# Minibinder designs against the acetolactate synthase regulatory subunit

The target was the acetolactate synthase regulatory subunit from Sphingomonas.

Target sequence: MTNTDSRPARPGRSRTNPRPIKTPRGDLVLLEVAADDCPQVLLRVLGLVSRDGSIPVTIKASRIDAGIAIAIELDGASSVAGERIAARVAGTPTVREVRLAGRRIA

Starting binder sequence: SIIDEIDELRDRLMEIGERFPTEDVEEYKSEADSVFDEWSRVIDRVKRLRESAGGSSSERLSDLLDKIEDIKEAYEALFEFQIEYYEEMAASQ

Structure prediction before any mutation:
């Protein structure tokens, strides 16, 4: 897979650089969320992820058209837990789209 | 229990985070730091329990420590990121 974005779609600053939280201990699962630019959305998503015992290793956020894109790499998520997390995130009012390991959940 | 205490601290962080954005960012940071200080004290208590435990109990406490330390670090990083991200948005106007 080549670089997915050679230039942001919007003028302005990009915040795509990851901020590592923890060194991974196992395989990572990528959770991708597109949401309204609600100031609390990052904390809400982390809260849902944390309650299922998954460990976020990196969190990336960037501005997209009228919203925010969030990418979280999770360590220790089982396939069942990942699906459950994605479904809970998709049920959040400010969330527009959720992908898990590249597959659209909602 | 230890898990219940961590869940309560998590809930308090979520309540604090629901008030963001705020005109008083320093008070916001201070409120979050108070919760993180309490979280550190729980970690210290679990470390002391591990020192007195043997065998499989000590191993389970080590696994618990890894988990609660990782979750704390994730919330610390996220609060810092949230503030930086939205302060930069405000400054750009």
């Amino acid at each position: 897979m080549t670089n997915t974005d050679s230039r942001p779609a919007r003028p302005g600053r990009s915040r795509t650089n990851p901020r590592p939280i923890k060194t991974p201990r196992g395989d990572l699962v990528l959770l991708e969320v597109a949401a309204d630019d609600c100031p609390q959305v990052l904390l809400r998503v982390l809260g849902l992820v944390s309650r299922d015992g998954s460990i976020p290793v990196t969190i990336k956020a960037s501005r997209i058209d009228a919203g925010i894109a969030i990418a979280i790499e999770l360590d220790g998520a089982s396939s069942v837990a990942g699906e459950r997390i994605a479904a809970r995130v998709a049920g959040t009012p400010t969330v527009r789209e959720v992908r898990l390991a590249g597959r659209r959940i909602a | 229990s230890i898990i219940d205490e961590i869940d309560e601290l998590r809930d308090r962080l979520m309540e604090i985070g629901e008030r963001f954005p705020t005109e008083d960012v320093e008070e916001y940071k201070s409120e979050a730091d108070s919760v993180f200080d309490e979280w550190s004290r729980v970690i210290d208590r679990v470390k002391r329990l591990r020192e007195s435990a043997g065998g499989s109990s000590s191993e389970r406490l080590s696994d618990l420590l890894d988990k609660i330390e990782d979750i704390k670090e994730a919330y610390e990083a996220l609060f810092e990121f949230q503030i930086e991200y939205y302060e930069e948005m405000a400054a750009s106007q």

All structures and binding outcomes here are computed predictions, with no affinity measurements behind them.

## D11Q and D66I

The first design paired D11Q in binder helix 1 with D66I in helix 3, and was predicted to be neutral. The starting binder had no reliable placement on the target. Each mutation removed a negative charge, but neither new side chain found a lasting partner, and the starting sequence remained the working design.

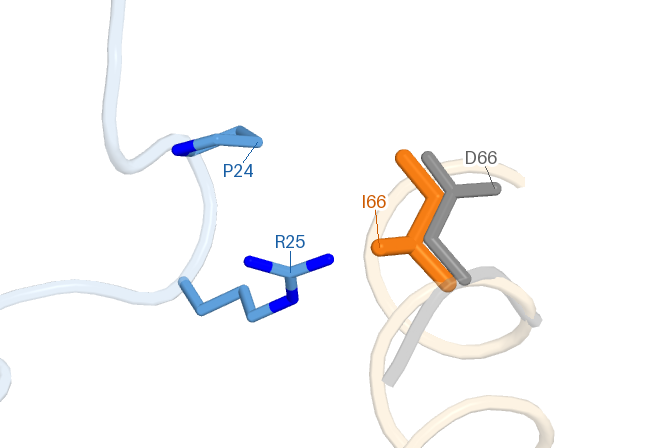
D66I near target P24 and R25, with the old binder laid onto the new pose, the old side chain gray, the new one orange and target residues blue. Only one of the repeated predictions is pictured each time, with dashes for its possible hydrogen bonds; the text counts only contacts that most of the models share.

## P21N, E80D, Y86F and E88A

Combining P21N in helix 1 with E80D, Y86F and E88A in helix 3 gave a design that underperformed the start in silico. Neither binder could be placed with confidence, so contacts could not explain the decline. All four mutations were dropped.

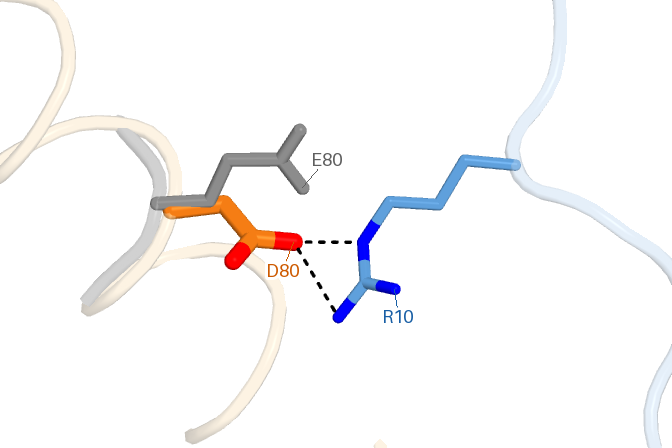
E80D and target R10, with the old binder laid onto the new pose.

## F81Y

F81Y, in helix 3, was predicted to be neutral. The tyrosine rested against target R15, as aromatic rings often do against arginine, but this brought no clear advantage over the poorly placed start. The binder kept F81.

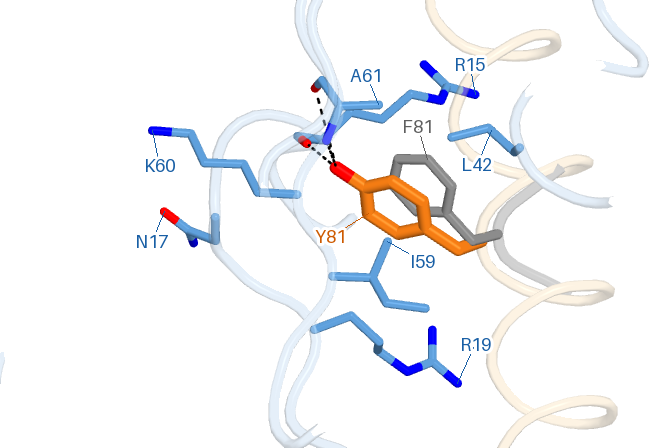
F81Y among target R15, N17, R19, L42, I59, K60 and A61.

## D7E, R10Y, E80W and E88W

D7E and R10Y in helix 1, together with E80W and E88W in helix 3, were predicted to be deleterious. Large aromatic side chains can bury considerable surface, yet the binder still lacked a well-defined position. No single mutation could be blamed, and none was retained.

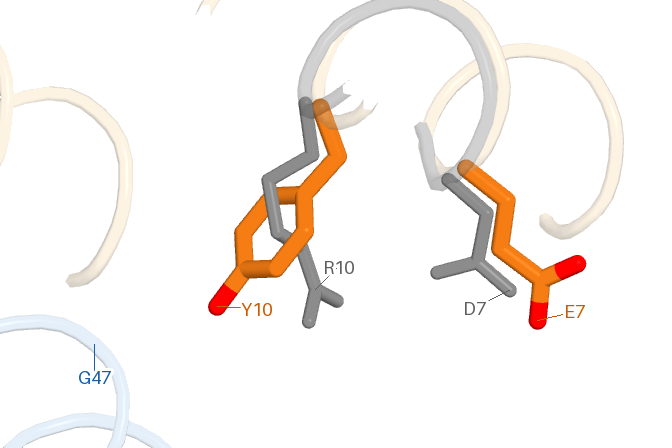
R10Y and D7E with target G47, the old binder superimposed on the new pose.

## D11E and Y85E

With D11E in helix 1 and Y85E in helix 3, the binder underperformed the start in silico. One mutation lengthened an acidic side chain, and the other replaced a ring with a charge. Placement was uncertain both before and after, leaving the cause unresolved, and the pair was discarded.

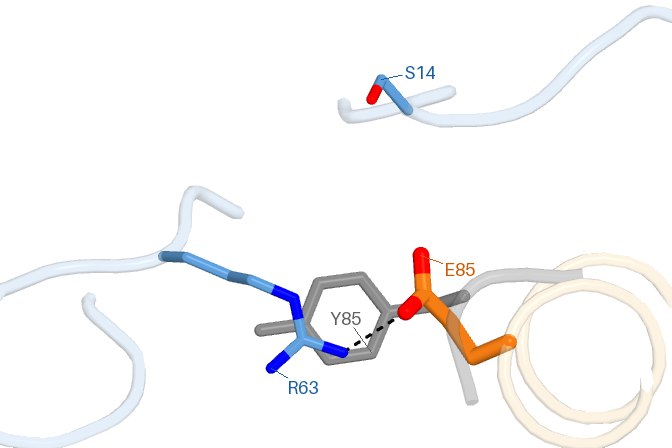
Y85E near target S14 and R63, with the old binder overlaid on the new pose.

## P21F and D70L

The design carrying P21F in helix 1 and D70L in helix 3 outperformed the start in silico and became the working design. The binder now had a defined position, with its L70 against target I55, a nonpolar neighbor that plausibly suited leucine better than aspartate. Binder F21 made no persistent contact at this stage, although removing a proline could have altered the local backbone. The two contributions were not separated.

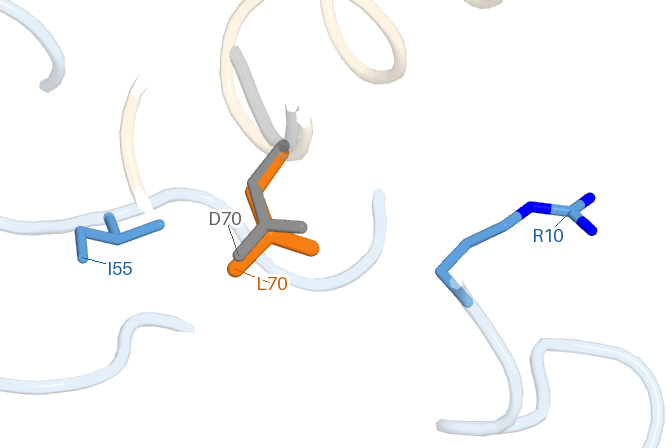
D70L beside target R10 and I55, with the old binder laid onto the new pose.

## M89E

M89E, near the end of helix 3, was predicted to be beneficial and was carried forward. Methionine had made no consistent contact, whereas glutamate formed a salt bridge with target R63. Because the mutation came alone, charge pairing with that arginine was the likeliest source of the gain.

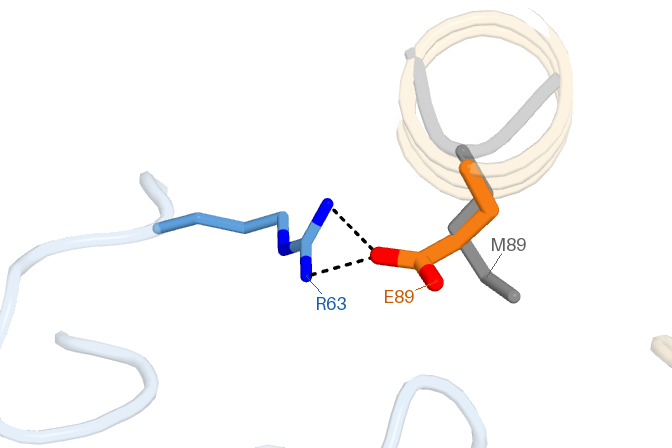
M89E and target R63, with the old binder superimposed on the new pose.

## E15D

Shortening an acidic side chain in helix 1 through E15D gave a binder that outperformed the working design in silico, and it was kept. Neither residue engaged the target steadily. The binder did shift: its Q82 gained a hydrogen bond to the backbone of target P39, while its E69 lost a salt bridge with target R19. The benefit appeared indirect, since contacts at the mutated position did not explain it.

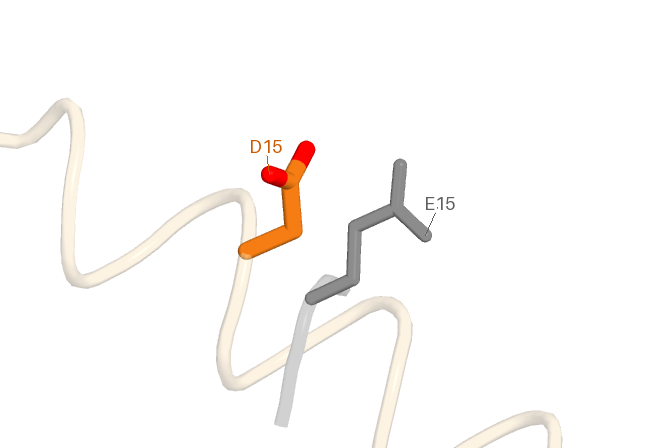
E15D, with no target residue close enough to be drawn.

## L78M, Y85H, E88A and E89R

The helix 3 mutations L78M, Y85H, E88A and E89R were together predicted to be strongly deleterious and were rejected. Binder M78 preserved leucine's packing against target L42, L43 and L46 and also reached I59. Binder H85 kept tyrosine's hydrogen bond to target D37 and added one to R63, though it no longer packed against D37.

The clearest losses centered on target R63. Binder E88 and E89 had both formed salt bridges with it, their replacements found no stable partner, and binder F81 lost contact with it too. Removing the acids and putting a positive charge near this arginine probably outweighed the new packing of binder Y75 and F79 on target L43, although no mutation was isolated.

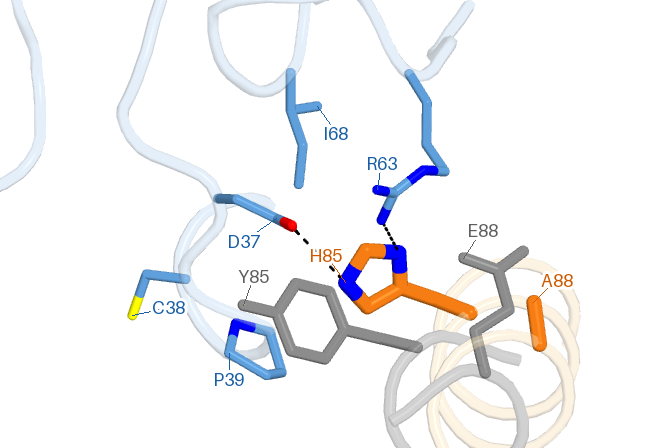
Y85H and E88A with target D37, C38, P39, R63 and I68.

## I71L and A77T

I71L and A77T, both in helix 3, were predicted to be beneficial as a pair and entered the working design. Binder I71 had only grazed target P56, while leucine packed against it. Binder A77 had lacked a regular partner, but the larger threonine reached target R15, T16, N17 and I59.

The binder also moved. Its E18 traded target L43 for Q40, its L70 reached target P20, and its Y75 met target L43, while its A74 and F81 lost target I59 and I68, respectively. A closer fit along the middle of helix 3 may have produced the gain, through either mutation or both.

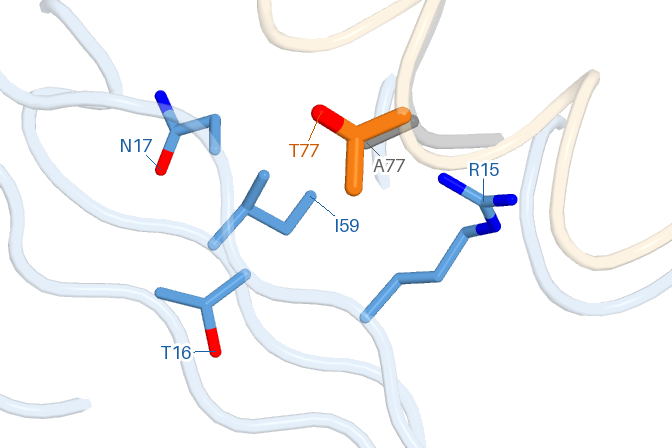
A77T among target R15, T16, N17 and I59, with the old binder overlaid on the new pose.

## I3A, M14F, F20M and L78V

A design joining I3A, M14F and F20M in helix 1 with L78V in helix 3 outperformed the working design in silico and replaced it. Binder position 3 had no lasting contact in either form. Binder M14 had touched target L43 and G47, whereas F14 lay against L43 and R44, where a ring could suit both a leucine and the long arginine side chain. At binder position 20, a backbone hydrogen bond to target Q40 gave way to methionine packing on P39.

The smaller binder V78 still met target L42, L43 and L46, but no longer I59. Elsewhere, binder F81 regained target I68, binder L70 lost target P20, and binder T77 lost target R15 and T16. Repacking around the target helix was a plausible explanation, but the credit belonged to the whole set.

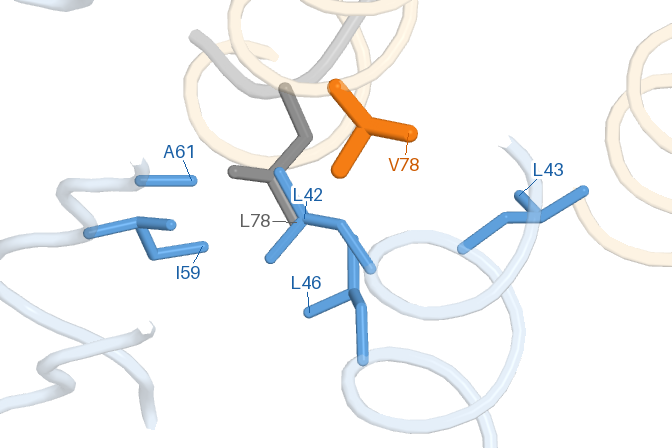
L78V with target L42, L43, L46, I59 and A61.

## F81I

On its own, F81I in helix 3 was predicted to be strongly deleterious. Phenylalanine had spanned target L42, A61, S62, R63 and I68, bridging the helix and neighboring strands, while isoleucine reached only L42. The binder shifted, and its F14 lost target L43. A new salt bridge from binder D66 to target K22, and packing of binder F79 and Q82 on target L43, did not compensate. The site apparently needed the reach and flat face of a ring as well as hydrophobicity, so F81 stayed.

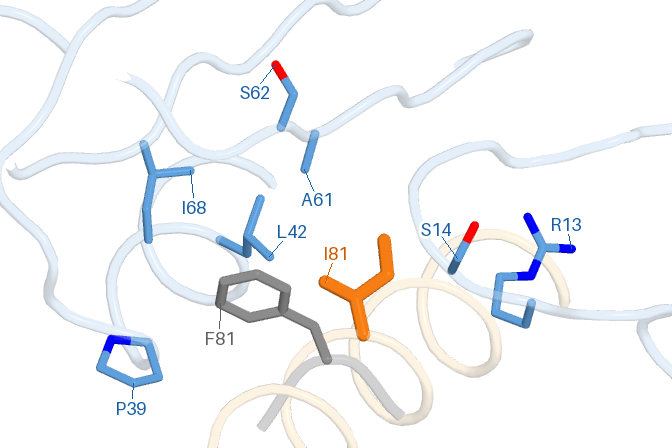
F81I among target R13, S14, P39, L42, A61, S62 and I68.

## D66N and Q82Y

The helix 3 pair D66N and Q82Y roughly matched the working design in silico and was not adopted. Binder D66 had rested on target I21, while asparagine merely brushed T23. Binder Y82 kept glutamine's packing on target P39, hydrogen-bonded to its backbone, and extended to L42 and L43. However, binder F79 gained target L43 as binder F14 lost it, and binder V78 lost target L46. These gains and losses may have canceled.

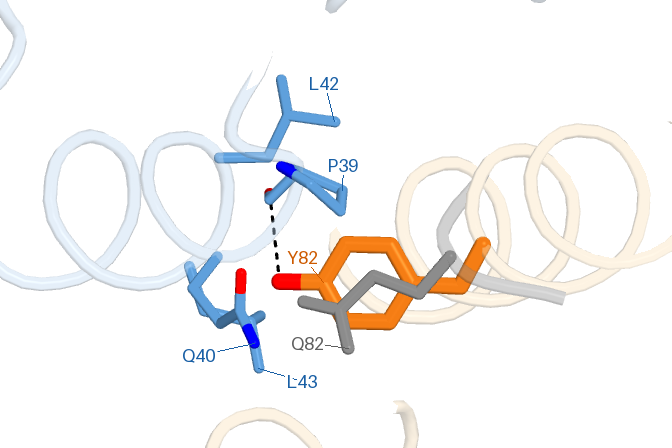
Q82Y beside target P39, Q40, L42 and L43.

## Y85K and E89D

With Y85K and E89D in helix 3, the binder underperformed the working design in silico by a wide margin, and neither was kept. Binder Y85 had hydrogen-bonded to target D37 while packing against D37, P39 and R63. Lysine formed a salt bridge with target D37 and touched R63 and I68, but gave up P39. Binder D89 still paired with target R63, yet sat close to the negative charge of D37.

As the binder shifted, its E18 lost a salt bridge with target R44, although its F14 reached target Q40 and its F79 reached target L43. The missing ring, the repulsion and the broken bridge could each have contributed.

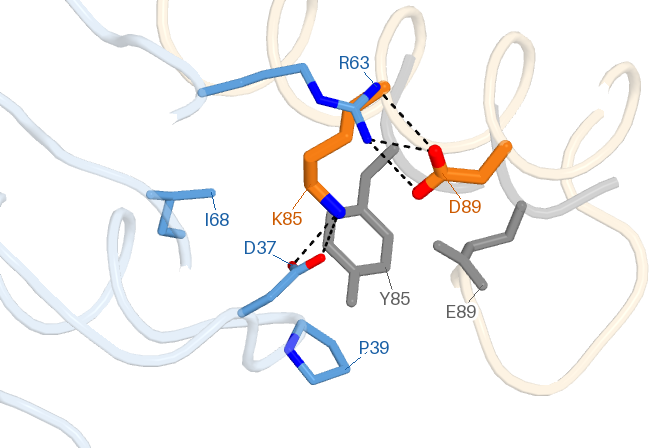
Y85K and E89D near target D37, P39, R63 and I68.

## K67A and Q82M

K67A and Q82M, in helix 3, were predicted to be neutral together and were left out. Alanine touched target I55 as lysine had, suggesting that this contact did not need a long, charged side chain. Methionine kept target P39 and added Q40. The backbones of binder G17 and M20 gained hydrogen bonds to target Q40, and binder D66 paired with target K22, all without a net benefit.

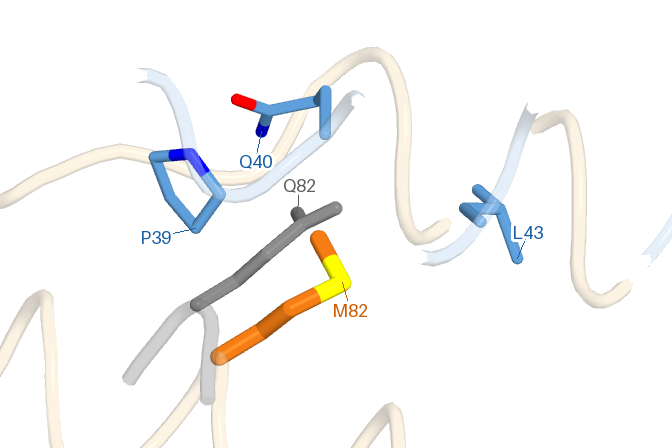
Q82M with target P39, Q40 and L43.

## Q82R

The single mutation Q82R markedly underperformed the working design in silico and was discarded. Locally, arginine retained target P39, added L42 and formed a salt bridge with D37. But the binder moved, bringing its T77 onto target R15, T16 and N17 while separating its F14 from target L43, its V78 from target L46 and its E18 from target R44.

The same two packing losses had occurred in the neutral design containing Q82Y. That made the altered pose and the broken salt bridge to target R44 the more likely causes.

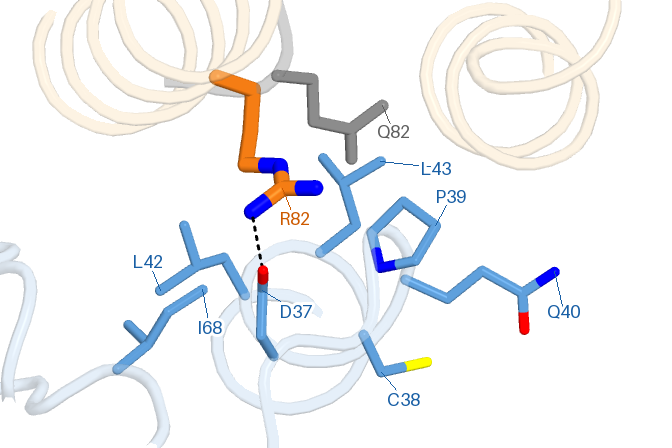
Q82R among target D37, C38, P39, Q40, L42, L43 and I68.

## I68Y and Q82M

Pairing I68Y with Q82M in helix 3 was predicted to be neutral, so the working design stood. Binder position 68 had no steady target partner with either side chain. Methionine again met target P39 and Q40, and the backbone hydrogen bonds from binder G17 and M20 to target Q40 returned. Binder R50 also came near target K22, a potentially repulsive pairing.

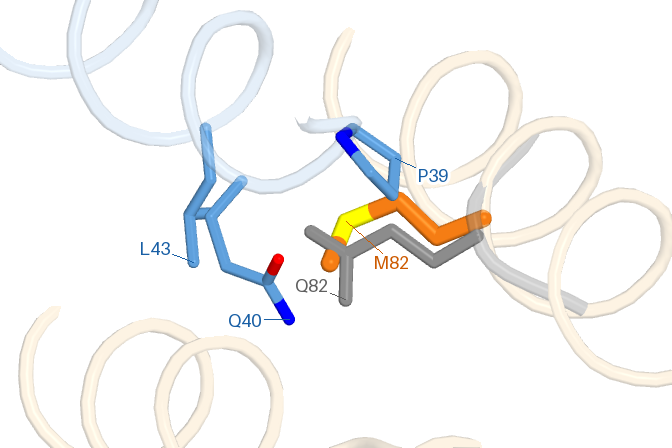
Q82M beside target P39, Q40 and L43.

## D4G

D4G, near the start of helix 1, performed on par with the working design in silico and was not retained. Neither residue held a contact with the target. Glycine tends to destabilize helices, but may have mattered little so near the terminus.

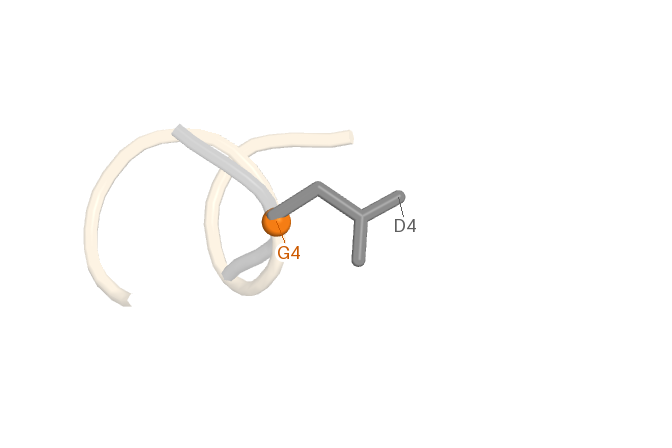
D4G, with no target residue near enough to be drawn.

## The resulting design and what the predictions favored

The best design overall carried I3A, M14F, E15D, F20M, P21F, D70L, I71L, A77T, L78V and M89E. It far outperformed the start in silico, and its interface was predicted with confidence.

Final binder sequence: SIADEIDELRDRLFDIGERMFTEDVEEYKSEADSVFDEWSRVIDRVKRLRESAGGSSSERLSDLLDKIELLKEAYETVFEFQIEYYEEEAASQ

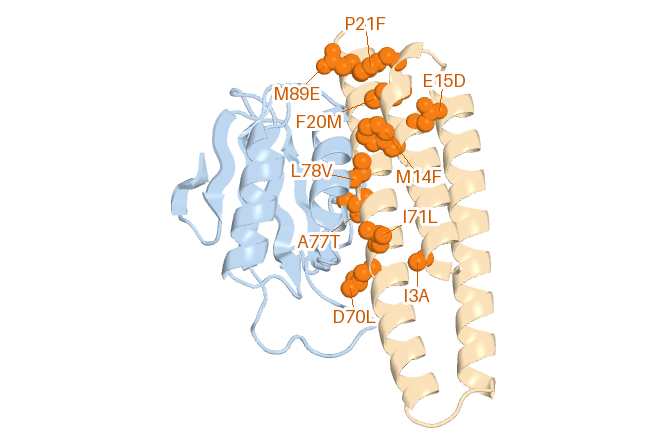
The whole final complex, with the target pale blue, the binder pale orange and side chains that differ from the start as orange spheres.

The predictions favored a largely nonpolar face on helix 3. Binder L70 and L71 covered target I55, P56 and V57, while binder A74, Y75, T77 and V78 fitted against the surface that included target L42, L43, L46 and I59. The clearest single requirement was an aromatic ring at binder position 81, reaching from target L42 to the adjacent strands. Beyond it, the preferred binder residues were tyrosine at 85, against target D37 and P39, and glutamates at 88 and 89, paired with target R63. Toward the other end of the helix, binder D63 paired with target K22.

Helix 1 supplied a second line of contacts. Binder F14 lay on target L43 and R44, binder M20 and F21 covered target P39, binder R10 hydrogen-bonded to target S50, and binder E18 formed a salt bridge with target R44.

The predictions disfavored isoleucine at binder position 81, arginine at 82, and combinations that replaced Y85 while removing or shortening the glutamates facing target R63. Both designs that gained a salt bridge to target D37 lost the one to R44 and fared far worse. Uncharged replacements at binder position 82 were tolerated in the pairs tried, but their added contacts brought no predicted gain in binding.